# Shaping a nanobody interface against VHS1009

The target is the VHS1009 protein, or possibly one domain of it.

Target sequence: MLNQKWRELIKKHTGEDVKAFTVGDNQLLVKVSDMFQGLNVMGFFTEQGKTIDVREDGLLITLD

Starting nanobody: EVQLVESGGGLVQPGGSLRLSCAASGRISSFRLLAWYRQAPGKGRELVAGILPRNITMYADSVKGRFTISRDNAKNTLYLQMNSLRPEDTAVYYCAAYRPPRPGFYYLRLDYMNYWGQGTLVTVSS

Co-folded model of the target and the binder:
């Protein structure tokens, strides 16, 4: 599953164990538990060139 | 070598505002993460706010809605606007930055900043 692949990559590269949910065809909603986890995940996806929308319900990542 | 120097700390009454500045001797646009930390007497250093490229920001819950992190790349300056200050905001505030050792290096530990300022004291007291 796409969300499982991304959760494994996030854990491998940041050490963060997060919940992630597929949204539509090309987006991932990542739930974060605190600000450190959020910055680590955002840093990872920013390095990948992905668009990040910081919402109240989590980080919405556009994967393309 | 990039140096970070904080300013703008001081004594302010509860409900007041302060704007902290962090002047960098080099280009701040080259950093992967810029952040403000604070350390109250007898406590550990805590992350207050961070700013990533394209001005993506995140805040500690204790300061959301009251503090705003921003930057001016032309002036090589990072800012923290602090509104509605409370006594528990009393701390030494530190500017910090992270630059990876090489291009393509993934973020592993964002709490390990490799550039730090000297700190500026903010006291919130009646």
């Amino acid at each position: 599953m796409l969300n499982q692949k991304w959760r494994e990559l996030i854990k491998k590269h940041t050490g963060e164990d997060v919940k992630a949910f597929t949204v539509g065809d090309n987006q991932l909603l990542v739930k974060v538990s605190d600000m450190f986890q959020g910055l680590n995940v955002m840093g990872f996806f920013t390095e990948q060139g992905k668009t990040i929308d910081v919402r109240e319900d989590g980080l919405l990542i556009t994967l393309d | 070598e990039v140096q970070l120097v904080e300013s703008g700390g001081g004594l302010v009454q509860p409900g007041g505002s302060l704007r902290l500045s962090c002047a960098a001797s080099g280009r701040i646009s080259s950093f992967r993460l810029l952040a403000w930390y604070r350390q109250a007497p007898g406590k550990g250093r805590e992350l207050v706010a961070g700013i990533l490229p394209r001005n993506i920001t995140m805040y500690a819950d204790s300061v959301k809605g009251r503090f705003t992190i921003s930057r001016d790349n032309a002036k090589n300056t990072l800012y923290l606007q602090m509104n509605s200050l409370r006594p528990e905001d009393t701390a030494v505030y530190y500017c910090a930055a992270y630059r990876p050792p090489r291009p393509g290096f993934y973020y592993l530990r964002l709490d390990y900043m490799n550039y730090w300022g000297q700190g500026t004291l903010v006291t919130v007291s009646s």

The site is mostly helical. Target Met35, Phe36, Leu39 and Met42 offer a hydrophobic surface, accompanied by the polar His13, Asn40, Thr46 and Glu47. Residues are numbered sequentially along each chain, not by an antibody convention. All structures and effects described here are computed predictions that no experiment has verified.

The starting nanobody, which the model cannot place reliably on the target, serves as the first lead.

## The CDR2 and CDR3 loops

The first candidate, R54F/R109Q, is predicted to weaken binding. It removes a positive charge from each of CDR2 and CDR3, but neither it nor the start docks convincingly, so contacts cannot explain the difference.

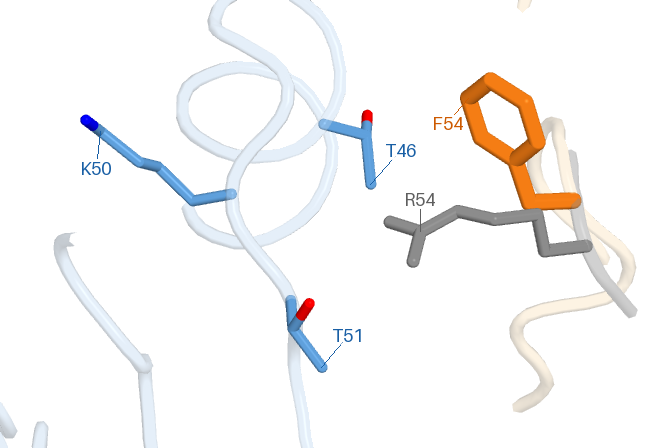
R54F beside target Thr46, Lys50 and Thr51, with the old side chain gray, the new one orange and target residues blue. Only one of the repeated predictions is pictured each time, with dashes for its possible hydrogen bonds; some don't hold up in repeat predictions, and the text doesn't count them.

The CDR2 swap L52V is predicted to strengthen binding greatly. The nanobody now takes up a defined position, with its Val52 against target Leu39, Met42 and Gly43. Glycine leaves a shallow hollow on a helix, which probably suits valine better than the longer leucine. This candidate becomes the current lead.

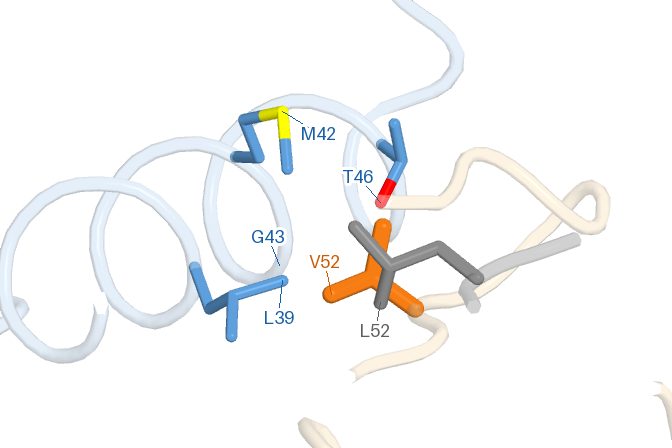
L52V with target Leu39, Met42, Gly43 and Thr46.

With R109E in CDR3, predicted binding is stronger. Binder Arg109 forms salt bridges with target Glu16 and Asp34 and rests on Phe36, whereas the glutamate has no lasting partner. Losing these contacts does not explain the gain. The swap is carried forward.

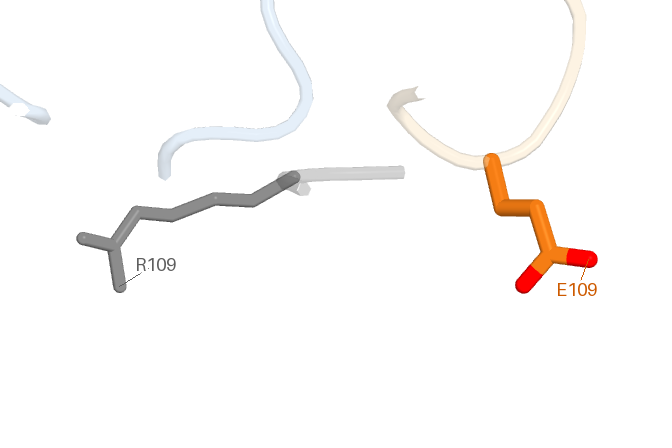
R109E, with the old binder laid onto the new pose.

The CDR3 pair G104S/L110T is predicted to strengthen binding. Binder Ser104 grazes target Lys12, where glycine has no steady contact, and Thr110 gives up leucine's faint touch on target Phe36. Binder Arg54 also settles against target Thr46. Neither swap can be credited alone, and both join the current lead.

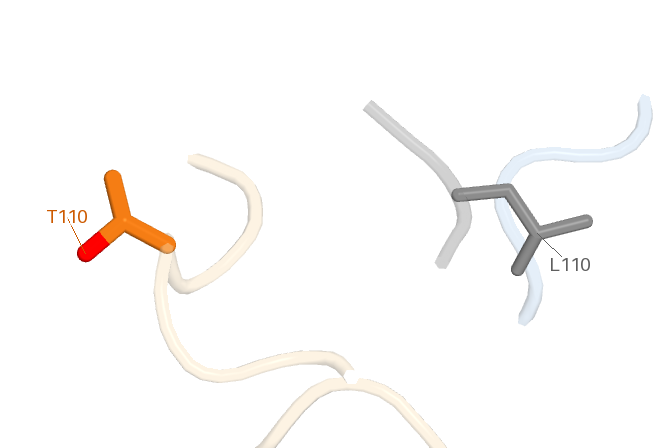
L110T, with the old binder superimposed on the new pose.

## The surface around target Gly43

V52L makes predicted binding much weaker. Valine's fit against target Leu39, Met42 and Gly43 gives way to uncertain docking, suggesting that leucine is too long here even with the altered CDR3.

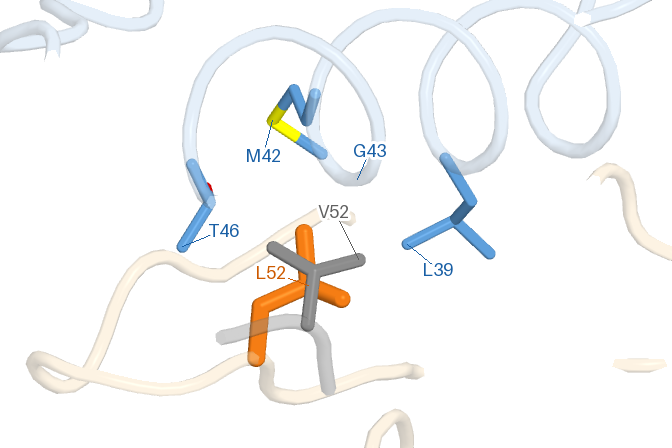
V52L near target Leu39, Met42, Gly43 and Thr46.

In CDR1, R32N is predicted to weaken binding sharply. Binder Arg32 forms a salt bridge with target Glu47, hydrogen-bonds to Asn40 and the His13 backbone, and lies along Asn40, Gly43, Phe44 and Glu47. The short, neutral asparagine only brushes Glu47. Binder Leu33, Val52 and Pro53 also lose contacts, although binder Leu47 gains one with target Leu39.

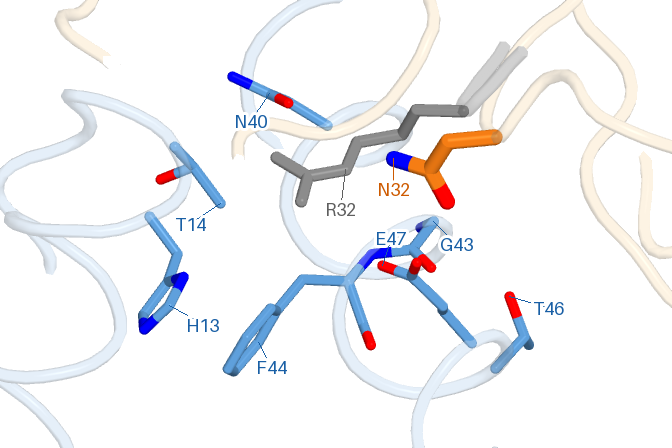
R32N among target His13, Asn40, Gly43, Phe44 and Glu47.

Predicted binding is much weaker with R32F. The ring still covers target Gly43 and Glu47 but cannot supply arginine's hydrogen bonds or charge. New contacts elsewhere, including binder Tyr106 against target Phe44, apparently fail to compensate.

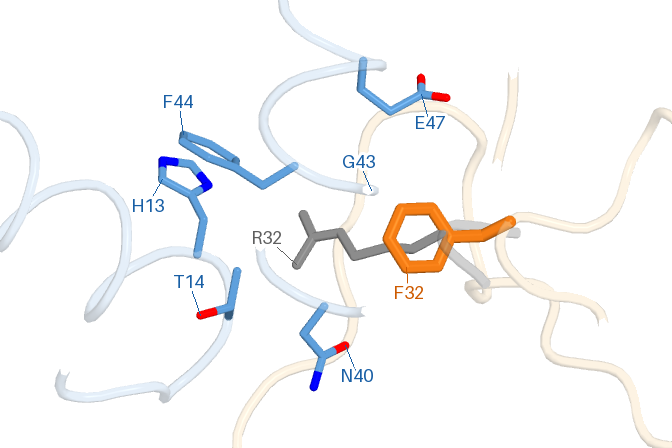
R32F with target His13, Asn40, Gly43, Phe44 and Glu47.

R32Q is predicted to weaken binding greatly. Glutamine is longer than asparagine, yet it merely skims target Gly43 and Glu47 and reproduces none of arginine's polar bonds. The backbone hydrogen bond from binder Pro53 to target Thr46 also disappears. Polarity alone seems insufficient.

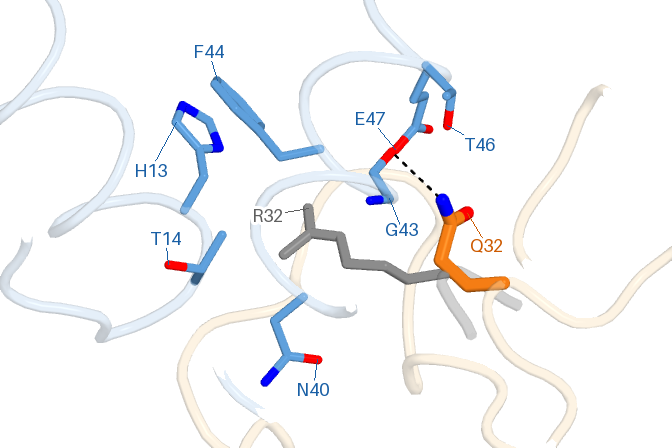
R32Q beside target His13, Asn40, Gly43, Thr46 and Glu47.

The CDR2 pair P53S/I56D leaves predicted binding about the same. Binder Ser53 keeps the backbone bond to target Thr46 and trades proline's packing for hydrogen bonds to Thr46 and the Glu47 backbone. Binder Asp56 contacts target Met42, as isoleucine does, and adds Thr46, while binder Arg32 loses its packing against Glu47. Gains and losses may cancel, and the current lead stands.

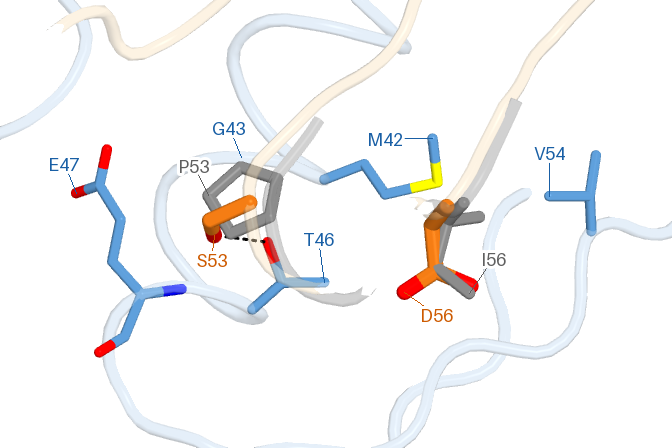
P53S/I56D with target Met42, Gly43, Thr46, Glu47 and Val54.

With V52Y, predicted binding is far weaker. The model no longer finds a dependable arrangement, probably because tyrosine's ring overfills the space valine occupies against target Leu39, Met42 and Gly43.

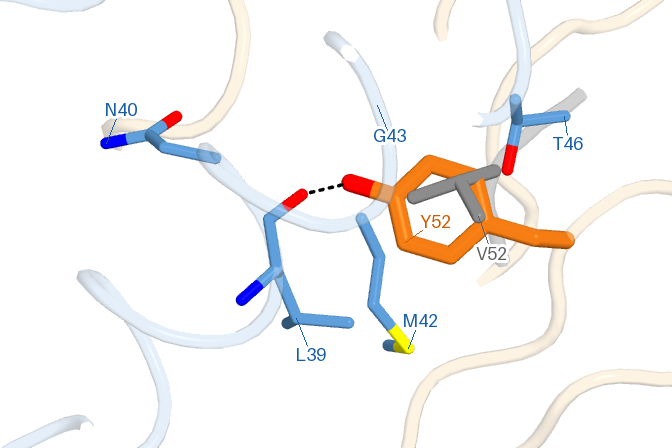
V52Y near target Leu39, Asn40, Met42, Gly43 and Thr46.

R32N/P103K, spanning CDR1 and CDR3, is predicted to weaken binding greatly. Binder Asn32 offers a hydrogen bond to target Glu47 in place of arginine's network, and Lys103 loses proline's contact with target His13. Because R32N alone is so costly, the lysine's own effect is unclear.

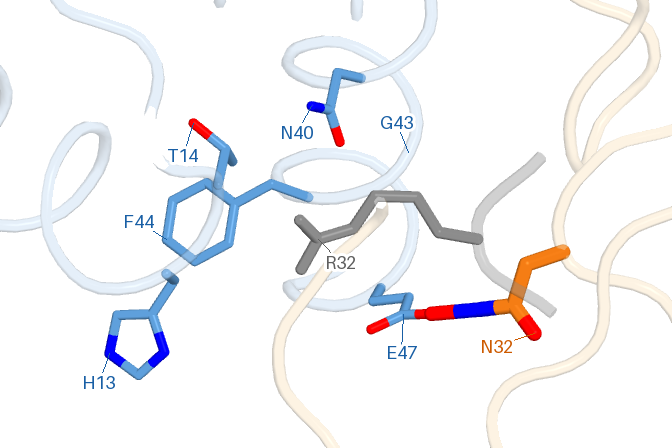
The R32N swap of this pair, with target His13, Asn40 and Glu47.

V52S makes predicted binding much weaker, and the nanobody's placement becomes uncertain. Serine should fit where valine does, so small size is apparently not enough. Target Leu39 and Met42 probably need a nonpolar partner that fills the space.

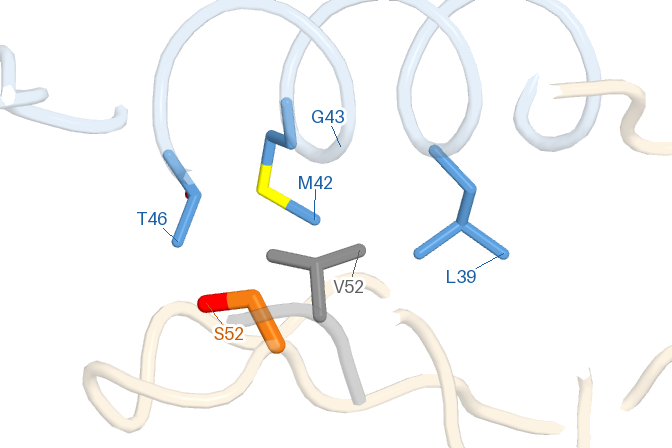
V52S beside target Leu39, Met42, Gly43 and Thr46.

For R32Y, predicted binding is far weaker. Tyrosine hydrogen-bonds to the backbone of target Asn40 and Phe44 and lies against Gly43 and Glu47. However, the salt bridge and the His13 bond are gone, as is binder Pro53's hold on target Thr46. Different hydrogen bonds do not appear to replace arginine's particular set.

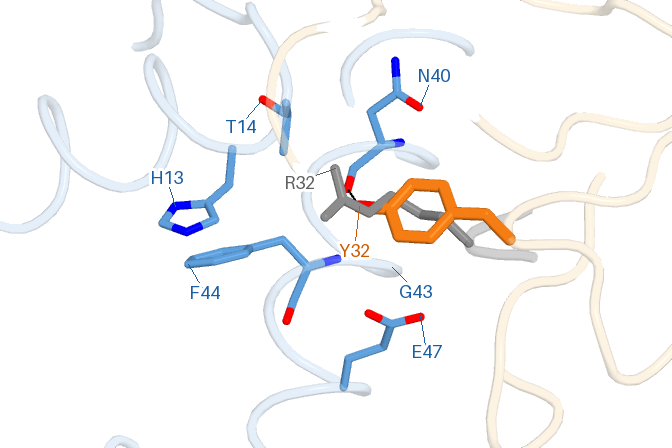
R32Y among target His13, Asn40, Gly43, Phe44 and Glu47.

## The hydrophobic patch and its polar border

The CDR2 swap M58F is predicted to weaken binding sharply. Binder Met58 lies across target Met35, Gly38, Leu39 and Met42, whereas the phenylalanine candidate cannot be placed reliably. A flexible chain may follow this surface in a way that a rigid ring cannot.

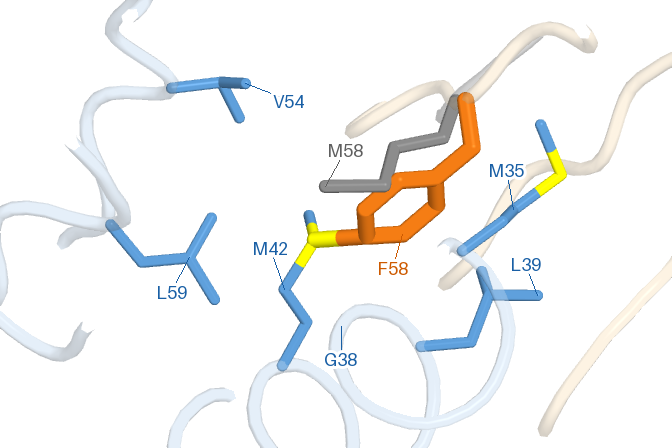
M58F with target Met35, Gly38, Leu39 and Met42.

With L33G in CDR1, predicted binding is much weaker. The swap deletes a side chain that rests against target Phe36 and Leu39, and docking becomes doubtful. Lost hydrophobic contact and a looser backbone are both plausible causes.

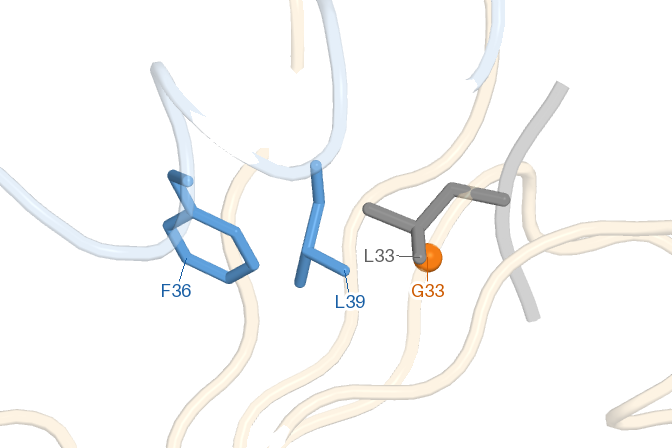
L33G beside target Phe36 and Leu39.

R32N/Y98T is predicted to weaken binding greatly. Of arginine's partners, binder Asn32 retains only target Gly43. In CDR3, the small Thr98 loses the contacts that tyrosine makes with target Phe36 and Asn40. That loss may matter, but it cannot be separated from the effect of R32N.

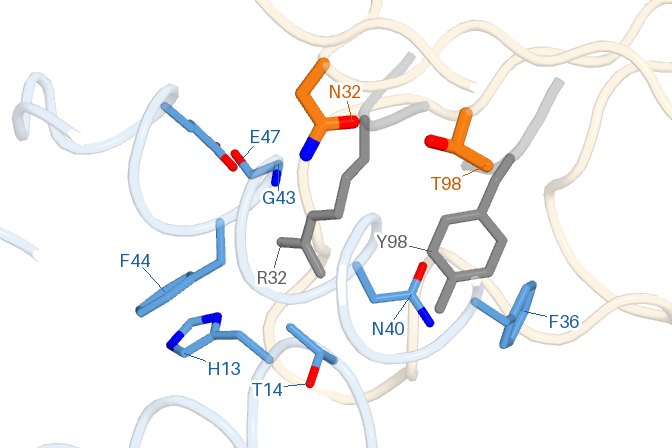
R32N/Y98T with target His13, Phe36, Asn40, Gly43 and Glu47.

G50K in CDR2 makes predicted binding far weaker. Binder Gly50 sits just within reach of target Met35 and Leu39, and with lysine no convincing complex emerges. A long, charged side chain probably finds neither room nor a suitable partner there.

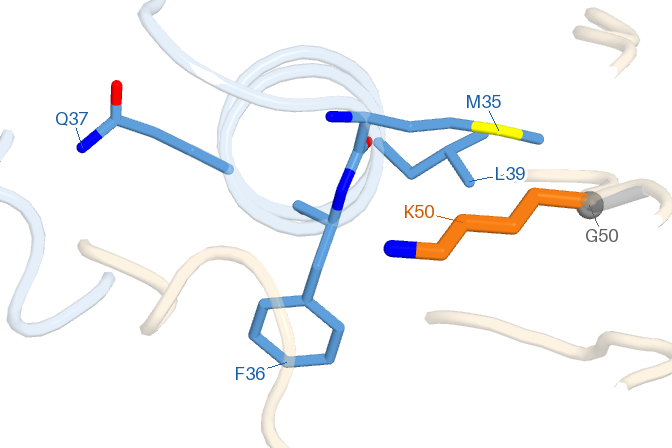
G50K laid onto the earlier design's pose, with target Met35, Phe36, Gln37 and Leu39.

R32V is predicted to weaken binding sharply. Valine touches only target Glu47, with no charge to pair with it, and the nanobody shifts. Binder Leu33 leaves target Phe36, and binder Val52 leaves target Leu39 and Gly43. Arginine thus seems to help seat the neighboring hydrophobic contacts as well.

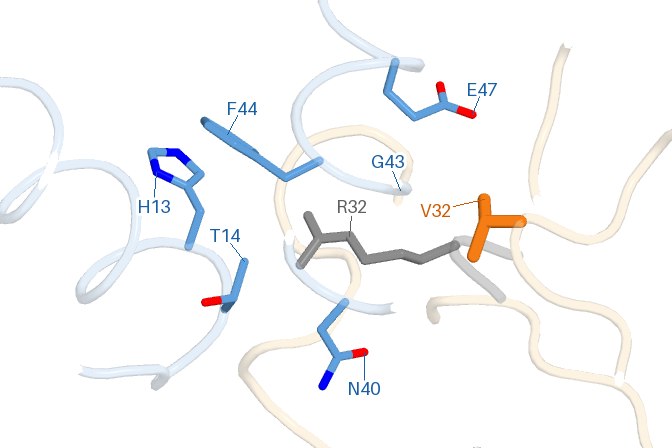
R32V near target His13, Asn40, Gly43, Phe44 and Glu47.

## The interface as a whole

The best candidate carries L52V/G104S/R109E/L110T, and its predicted binding is far stronger than that of the start.

Final sequence: EVQLVESGGGLVQPGGSLRLSCAASGRISSFRLLAWYRQAPGKGRELVAGIVPRNITMYADSVKGRFTISRDNAKNTLYLQMNSLRPEDTAVYYCAAYRPPRPSFYYLETDYMNYWGQGTLVTVSS

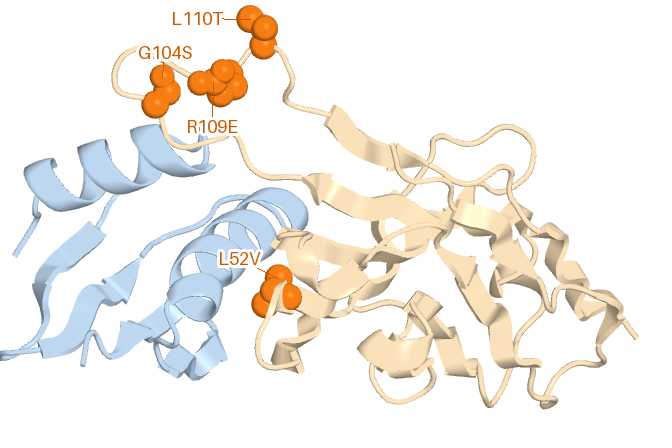
The final complex, with the target pale blue, the binder pale orange and side chains that differ from the start as orange spheres.

The predictions favor a polar anchor beside a closely fitted hydrophobic patch. The anchor is binder Arg32, whose reach and charge link target His13, Asn40 and Glu47. Asparagine, glutamine, phenylalanine, tyrosine and valine all fall far short there.

In the patch, the predictions favor compact, nonpolar valine at binder position 52, leucine at 33, flexible methionine at 58 and glycine over lysine at 50. Binder Leu47, Arg54, Tyr98 and Pro103 add contacts whose individual worth is untested, while positions 53 and 56 tolerate a polar pair. In CDR3, glutamate is preferred to arginine at 109, along with Ser104 and Thr110 together, despite little direct contact.

The changes to avoid, by these predictions, are replacing the arginine anchor, stripping away hydrophobic contact, and pushing extra bulk or charge against the helical surface around target Leu39.